# Side-chain changes in a minibinder against a rosid phosphatase domain

The target was an inositol polyphosphate-related phosphatase domain-containing protein from rosids.

Target sequence: MWLGDLNYRINLSYEKTRDFISKKQWSKLIEKDQLTKELEKGVFHGWSEGELNFAPTYKYEINSEKYYGEDAKVGRRIPSWCDRILSYGMGMRLLRYGRTELKFSDHRPVTATYMAEVEVFSPRKLQKALTFTDAEIENEEVMANLGPLYEF

Starting binder sequence: GRYRVIIEFTLPSKGDANVDIFIDVDIYPRGGGVFVLLRMRVERRDDDDADPNDTVDVEIRVRIEPIQ

The predicted pose of the binder on its target:
């Protein structure tokens, strides 16, 4: 996994970017997104990202639905998808890539959900299976370490 | 048995914290169960927009379900 505030931007004017956002024309924005272009060039072999089908997540006014400086036009930032989540290889399947609408920050949260399937053979269950036609399935055992985590 | 592992990553970002987070996800059978190992490495990007006091937190949720 490769993720974080990667600071990739959209190479368009502020006015064009806002216009495409207002019309929900994500494909027009994606054409000028710096990370998408690097992925298309093959610079990051084996890395993939989900489809950007949500509005740029940065930069918002705090506790607002408005982009920063929208009304004043001073100090405004061109909206961008600076927060990204990418996966390497084919080991996990992307189920969802999106944003949430928590407005406590000048970023909207970005979320990606992945799925993997794994086969587990119990030595005791395998020995039983060699005696019978059906294998016993059990053991939803131990959680991964959800561990708290590294806060940086 | 077969198991489905669901992993959700959430970036509740704040400010201009330009950070690369790399997470190695290892999912493997062990002791009749499923183990998920997460190894994290963080690199800060030093660019003109970066506020060194800004941070990017990552939330990771893991759920494991048997499949039949």

All structures and binding effects described here were computed and would need experiments to confirm them.

## 1. G1Q, P29V, G33R

Together, G1Q, P29V and G33R were predicted to be neutral, so the starting design remained the parent. Binder Q1 kept the main-chain hydrogen bond to target V120, which needs no particular side chain, and valine replaced proline against the same residue. The new arginine only grazed target M143.

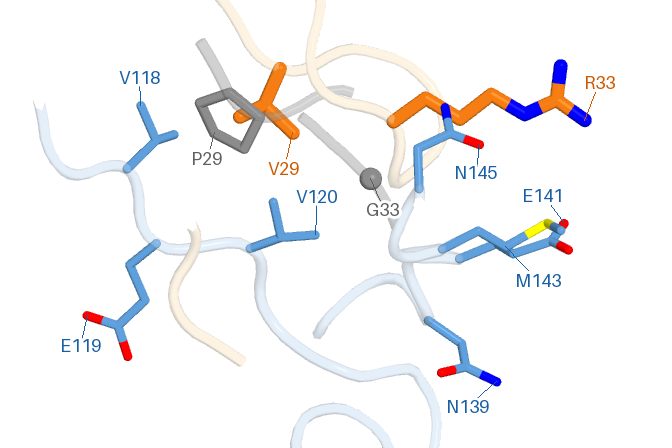
Binder changes P29V and G33R, with old side chains gray, new ones orange, and target residues including V120 and M143 blue. Here and below, any dashes link polar atoms that lie close in one sampled model; a bond that most other predictions lack is treated as absent in the text.

## 2. I6L, P29N, V36F

The mutant carrying I6L, P29N and V36F was predicted to weaken binding greatly. Leucine still rested on target M115, but asparagine gave up the nonpolar contact with target V120, and phenylalanine lost valine's contact with target A144. The binder's second strand also slipped, its V19 pairing with target L3 instead of D5, which may explain part of the cost.

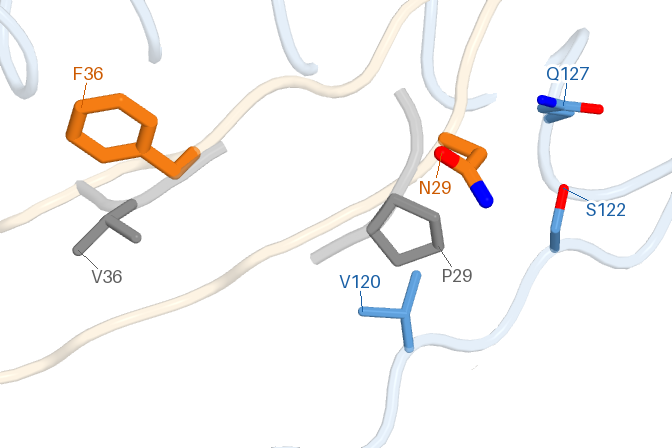
P29N and V36F near target V120, S122 and Q127, with the parent overlaid on the new pose.

## 3. E8F, T10Y, N18Y

Introducing E8F, T10Y and N18Y was predicted to be very harmful. In the parent, E8 and T10 hydrogen-bonded to target T113 and T111. Their aromatic replacements found no lasting partners, and the binder docked differently, bringing its Y18 against target E117 and E119. That threonine-lined stretch of the target probably suited smaller polar neighbours.

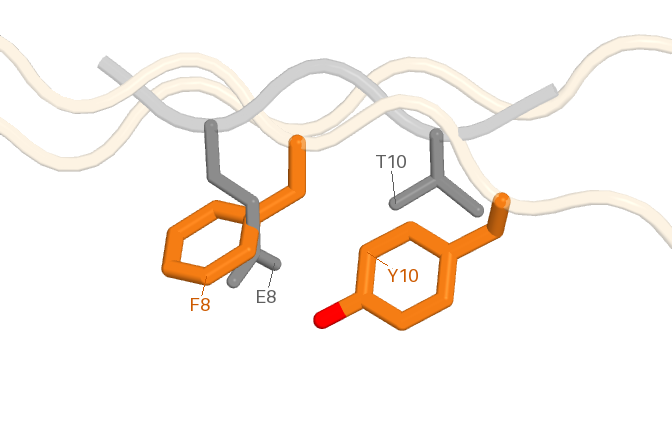
E8F and T10Y, with the parent overlaid on the new pose and no target residue near enough to draw.

## 4. E8S, L11K, V56Y, I67R

The combination of E8S, L11K, V56Y and I67R was predicted to be harmless but was not carried forward. Serine preserved the hydrogen bond to target T113. Lysine lay along target L3 and G4 and formed a salt bridge with D83, while arginine formed one with target E117. These gains may have been offset by the loss of contact with target I85 and of the backbone bond between binder V19 and target D5.

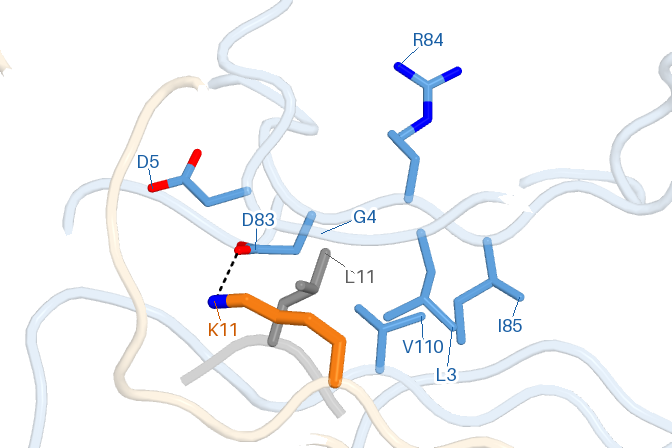
L11K among target L3, G4, D5, D83 and I85.

## 5. L11H, K14F, F35H, L38F

L11H, K14F, F35H and L38F were jointly predicted to strengthen binding, and this mutant became the parent. Histidine retained leucine's contacts with target L3, G4, D83 and I85 and added a hydrogen bond to the backbone of target R84, a plausible fit for a partly polar pocket. Binder F14 settled against target S105, which lysine had only brushed, and binder F38 reached target A135. Binder H35 stayed out of the interface. No single change could be credited.

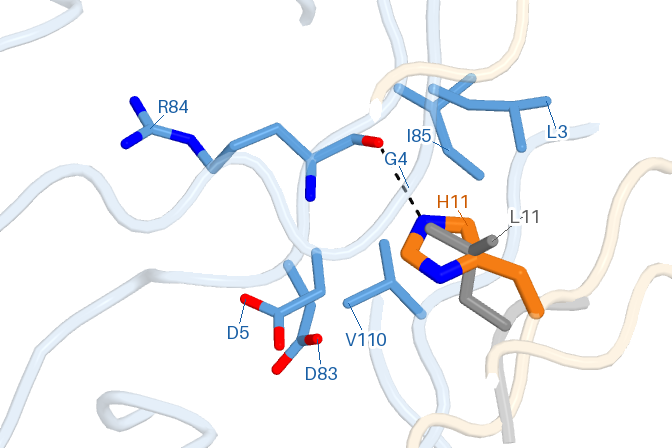
L11H surrounded by target L3, G4, D83, R84, I85 and V110.

## 6. N18T, D20N, I60P

With N18T, D20N and I60P, binding was predicted to weaken sharply. The parent's N18 had engaged target D5 and N7, its D20 target W2 and L6, and its I60 target I137. All of this vanished as the binder adopted another orientation. Proline lacks an amide hydrogen and may have disrupted the binder's fourth strand, though the other changes could also have contributed.

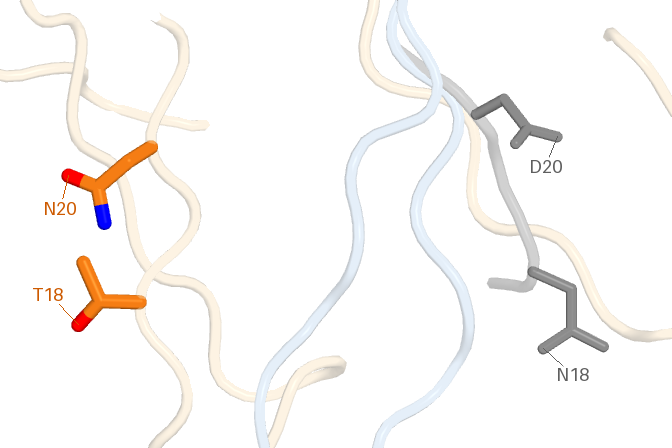
N18T and D20N, with the parent superposed on the new pose and no target residue within drawing range.

## 7. R2L, R4E, F14K, I60A

The set R2L, R4E, F14K and I60A was predicted to be strongly deleterious. Leucine could not keep the salt bridge to target E117, and the new glutamate paired with target R96. The start of the binder slid out of register, its G1 bonding to target V118 instead of V120, perhaps because of the altered charges. Lysine left target S105 for I62, and alanine no longer reached target I137.

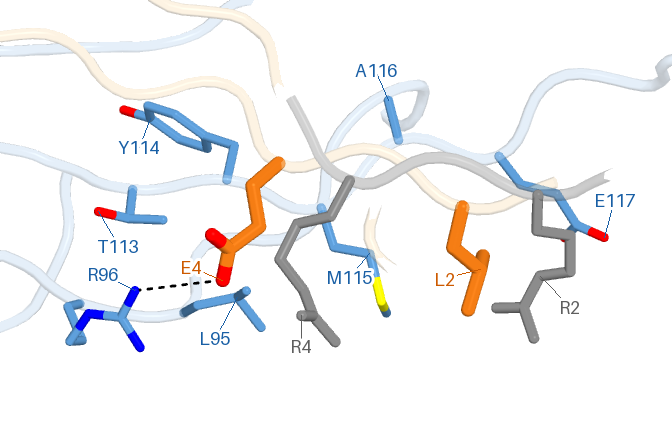
R2L and R4E beside target R96, M115 and E117, with the parent laid onto the new pose.

## 8. P12R, I21N, L37R

Making P12R, I21N and L37R was predicted to be beneficial, and all three passed into the new parent. Asparagine kept isoleucine's packing and strand pairing with target L3 while adding a hydrogen bond to that residue's backbone. Binder R37 formed a salt bridge with target E151, where leucine had had no stable partner, and binder R12 lay against target P109 as proline had. Either new polar interaction could have contributed.

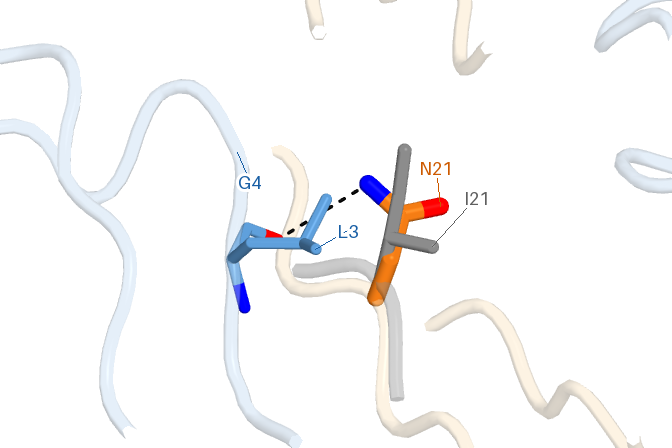
I21N next to target L3 and G4.

## 9. R12E, S13Q, F22Y

A mutant with R12E, S13Q and F22Y was predicted to be harmful. Glutamate and tyrosine maintained the contacts with target P109 and W2, respectively. Glutamine, however, lost serine's hydrogen bond to target D83 and leaned on D5, while binder D16 came close to the similarly charged target D106. The longer side chain may have displaced the binder's adjoining loop.

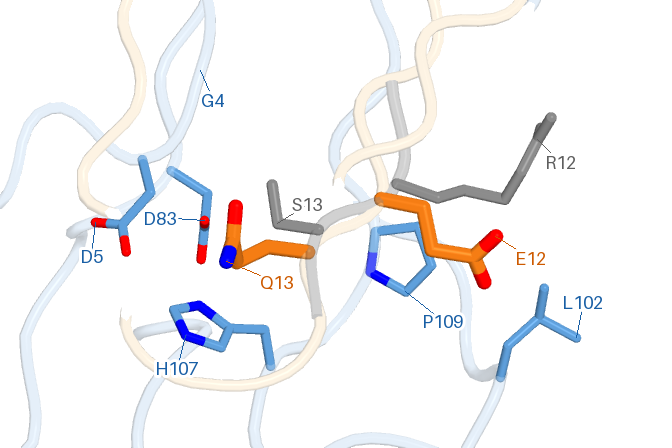
R12E and S13Q with target D5, D83, H107 and P109.

## 10. I7T, H11R, I27T, R37I

Combining I7T, H11R, I27T and R37I was predicted to weaken binding. The binder took up a different position, without its strand pairing at target Y114, the histidine's pocket contacts, the packing of its I27 on target V118 or the salt bridge to target E151. Arginine may have been too bulky for a pocket that had accepted lysine, but such a broad rearrangement obscured the cause.

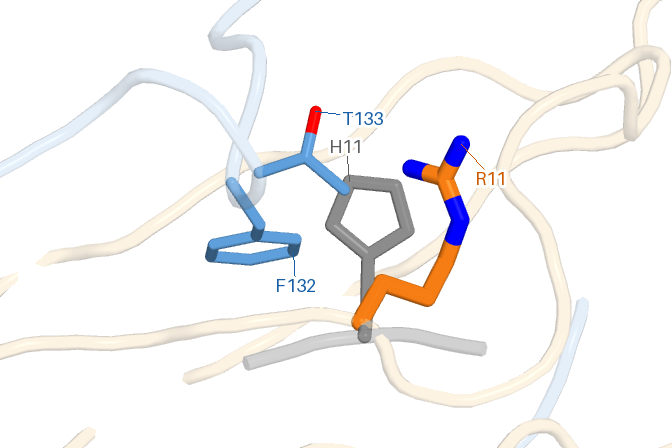
H11R near target F132 and T133, with the parent superposed on the new pose.

## 11. I7A, V36S, R41M, V58A

The changes I7A, V36S, R41M and V58A were predicted to be highly deleterious. Binder A7 still paired with the backbone of target Y114, but binder A58 scarcely reached target L3, and methionine lost arginine's contact with target L146. Serine gave up only a glancing contact. Removing three β-branched side chains, which favor strands, may also have loosened the binder's own sheet.

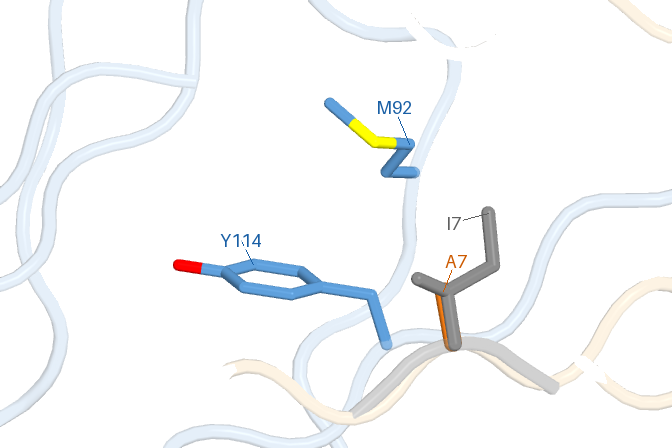
I7A beside target M92 and Y114.

## 12. Y3N, I7L, F9I, V19I

Y3N, I7L, F9I and V19I were predicted to be neutral as a group, leaving the parent in place. Each position kept its backbone pairing with the target. Binder I9 still touched target M1 and L3, although it lost the ring's contact with Y114, and asparagine gave up tyrosine's packing against target V120 and L130. Intact strands with hydrophobic residues at binder positions 7 and 9 apparently sufficed.

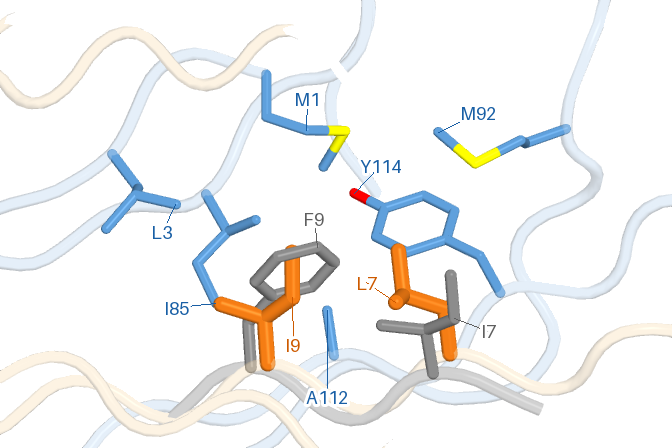
I7L and F9I among target M1, L3, M92 and Y114.

## 13. V5I, F9N, F22W, V25A

Binding was predicted to weaken with V5I, F9N, F22W and V25A. Asparagine remained against target M1 and L3, placing a polar amide on a greasy surface where isoleucine had been tolerated. Alanine no longer reached target M92. These effects probably outweighed tryptophan's added contact with target W47, while binder I5 simply kept its backbone pairing.

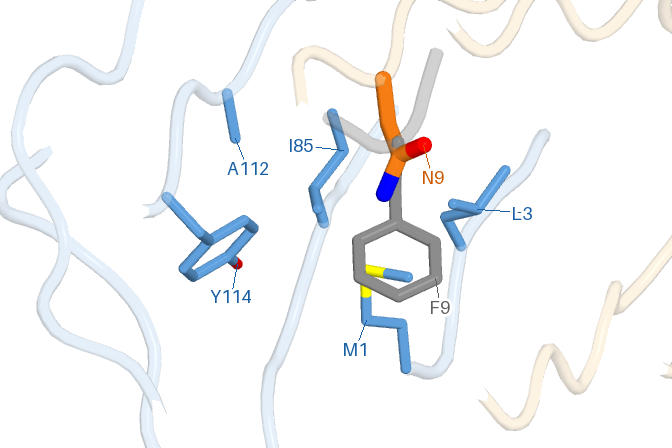
F9N with target M1, L3, I85, A112 and Y114.

## 14. S13Y, F22V, R37N

The mutant bearing S13Y, F22V and R37N was predicted to be deleterious. Tyrosine bonded to the backbone of target D5 but lost serine's bond to D83, and binder D16 lost its salt bridge to target R77. As with glutamine, a larger residue at binder position 13 seemed to disturb the loop. Valine also largely withdrew from target W2, and asparagine let go of target E151.

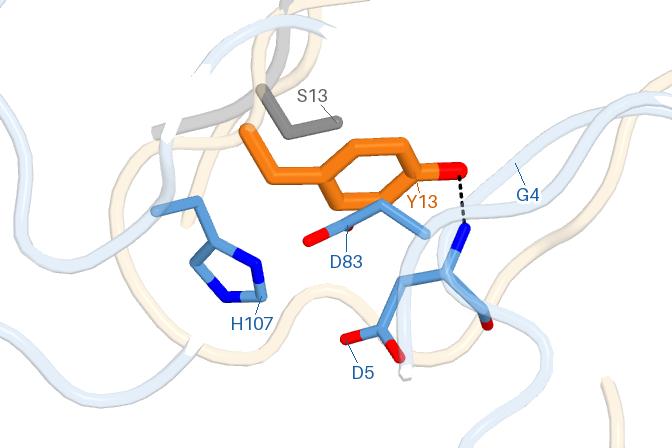
S13Y amid target G4, D5, D83 and H107.

## 15. R2F, V5W, I7Y, F14R

Taken together, R2F, V5W, I7Y and F14R were predicted to weaken binding severely. Tryptophan gained contacts with target V118 and L130, and tyrosine with target M92. Against that, binder position 2 lost its salt bridges to target E117 and E119, binder R14 only skimmed target S105, and hydrogen bonds from binder E8 and F9 to target T113 and T111 disappeared. Extra bulk apparently could not compensate.

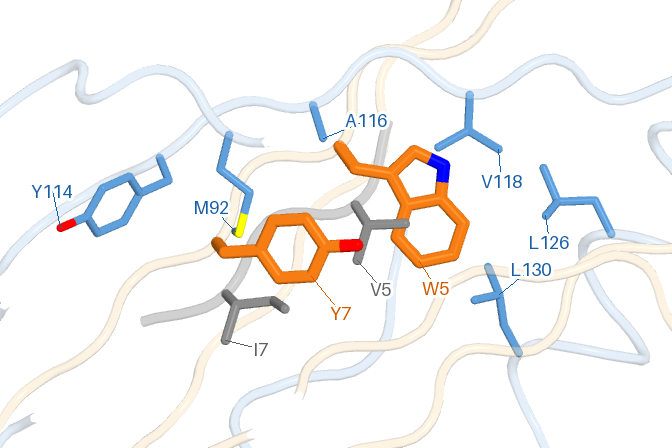
V5W and I7Y near target M92, Y114, V118 and L130.

## 16. F14L, R39M, R61D, I67K

The effect of F14L, R39M, R61D and I67K was predicted to be harmful. Leucine still met target S105, lysine lost isoleucine's contact with target E117, and the replaced arginines had made little or no target contact. These local differences explained little, although binder H11 also lost its hold on target R84 and I85 as the binder moved.

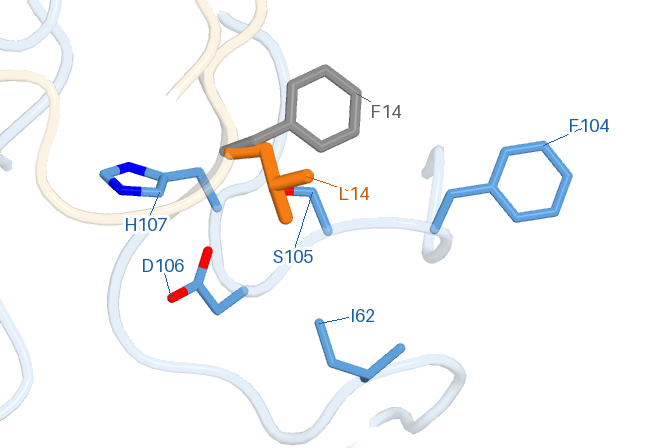
F14L alongside target I62, F104, S105, D106 and H107.

## 17. R4E, G15D, V56I

Introducing R4E, G15D and V56I was predicted to be deleterious. Aspartate retained glycine's backbone bonds to target D106 and H107 but put a negative charge beside D106, so repulsion was a likely contributor. Glutamate still lay on target M115, and isoleucine stayed peripheral. Binder H11 again exchanged its bond to the backbone of target R84 for one to D5.

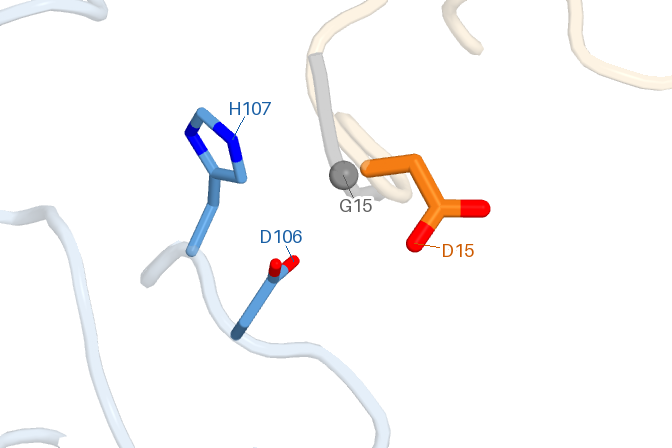
G15D next to target D106 and H107.

## 18. R2K, I7G, R30K

R2K, I7G and R30K were together predicted to weaken binding. Despite its charge, binder K2 did not reproduce the salt bridges to target E117 and E119. Glycine kept the pairing with target Y114, but its flexibility may have loosened the strand, since binder E8 and F9 lost hydrogen bonds to target T113 and T111. Binder position 30 had no lasting target contact before or after.

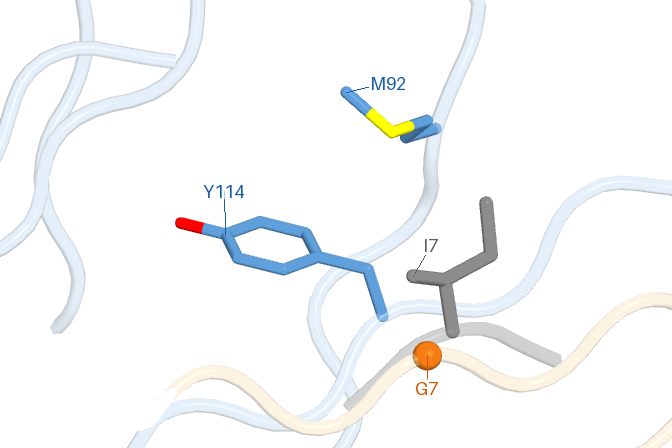
I7G near target M92 and Y114.

## The resulting design and the target's preferences

The best design was mutant 8, which carried L11H, P12R, K14F, I21N, F35H, L37R and L38F and was predicted to bind far more strongly than the starting design.

Final binder sequence: GRYRVIIEFTHRSFGDANVDNFIDVDIYPRGGGVHVRFRMRVERRDDDDADPNDTVDVEIRVRIEPIQ

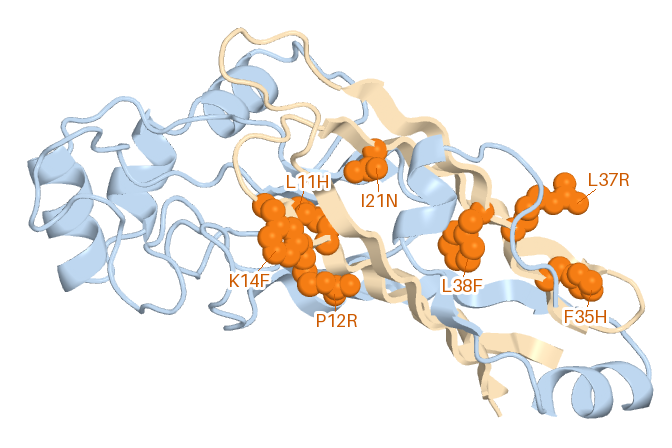
The final complex, with the target pale blue, the binder pale orange and side chains that differ from the start as orange spheres.

The predictions favored a binder whose first strand paired along target V110 to V120 and whose second paired along target M1 to D5. Because changes always came in groups, the side-chain preferences remained inferences.

On the binder's first strand, they favored arginine at 2 facing target E117 and E119, a medium aliphatic residue at 7, modest polar residues at 8 and 10, and a hydrophobic one at 9. Further along, they favored histidine at 11 bonding to the backbone of target R84, serine at 13 bonding to target D83, and phenylalanine at 14 against target S105. Elsewhere in the binder, they favored asparagine at 21 by target L3, phenylalanine at 22 on target W2, and arginine at 37 opposite target E151.

The predictions disfavored acidic residues at binder positions 4 and 15, bulk at 13, very small, polar or aromatic residues at 7, proline within the fourth strand, and trimming of the valines that met target L3 and M92. Added contacts did not pay when the strands slipped out of register or the loop between them was disturbed.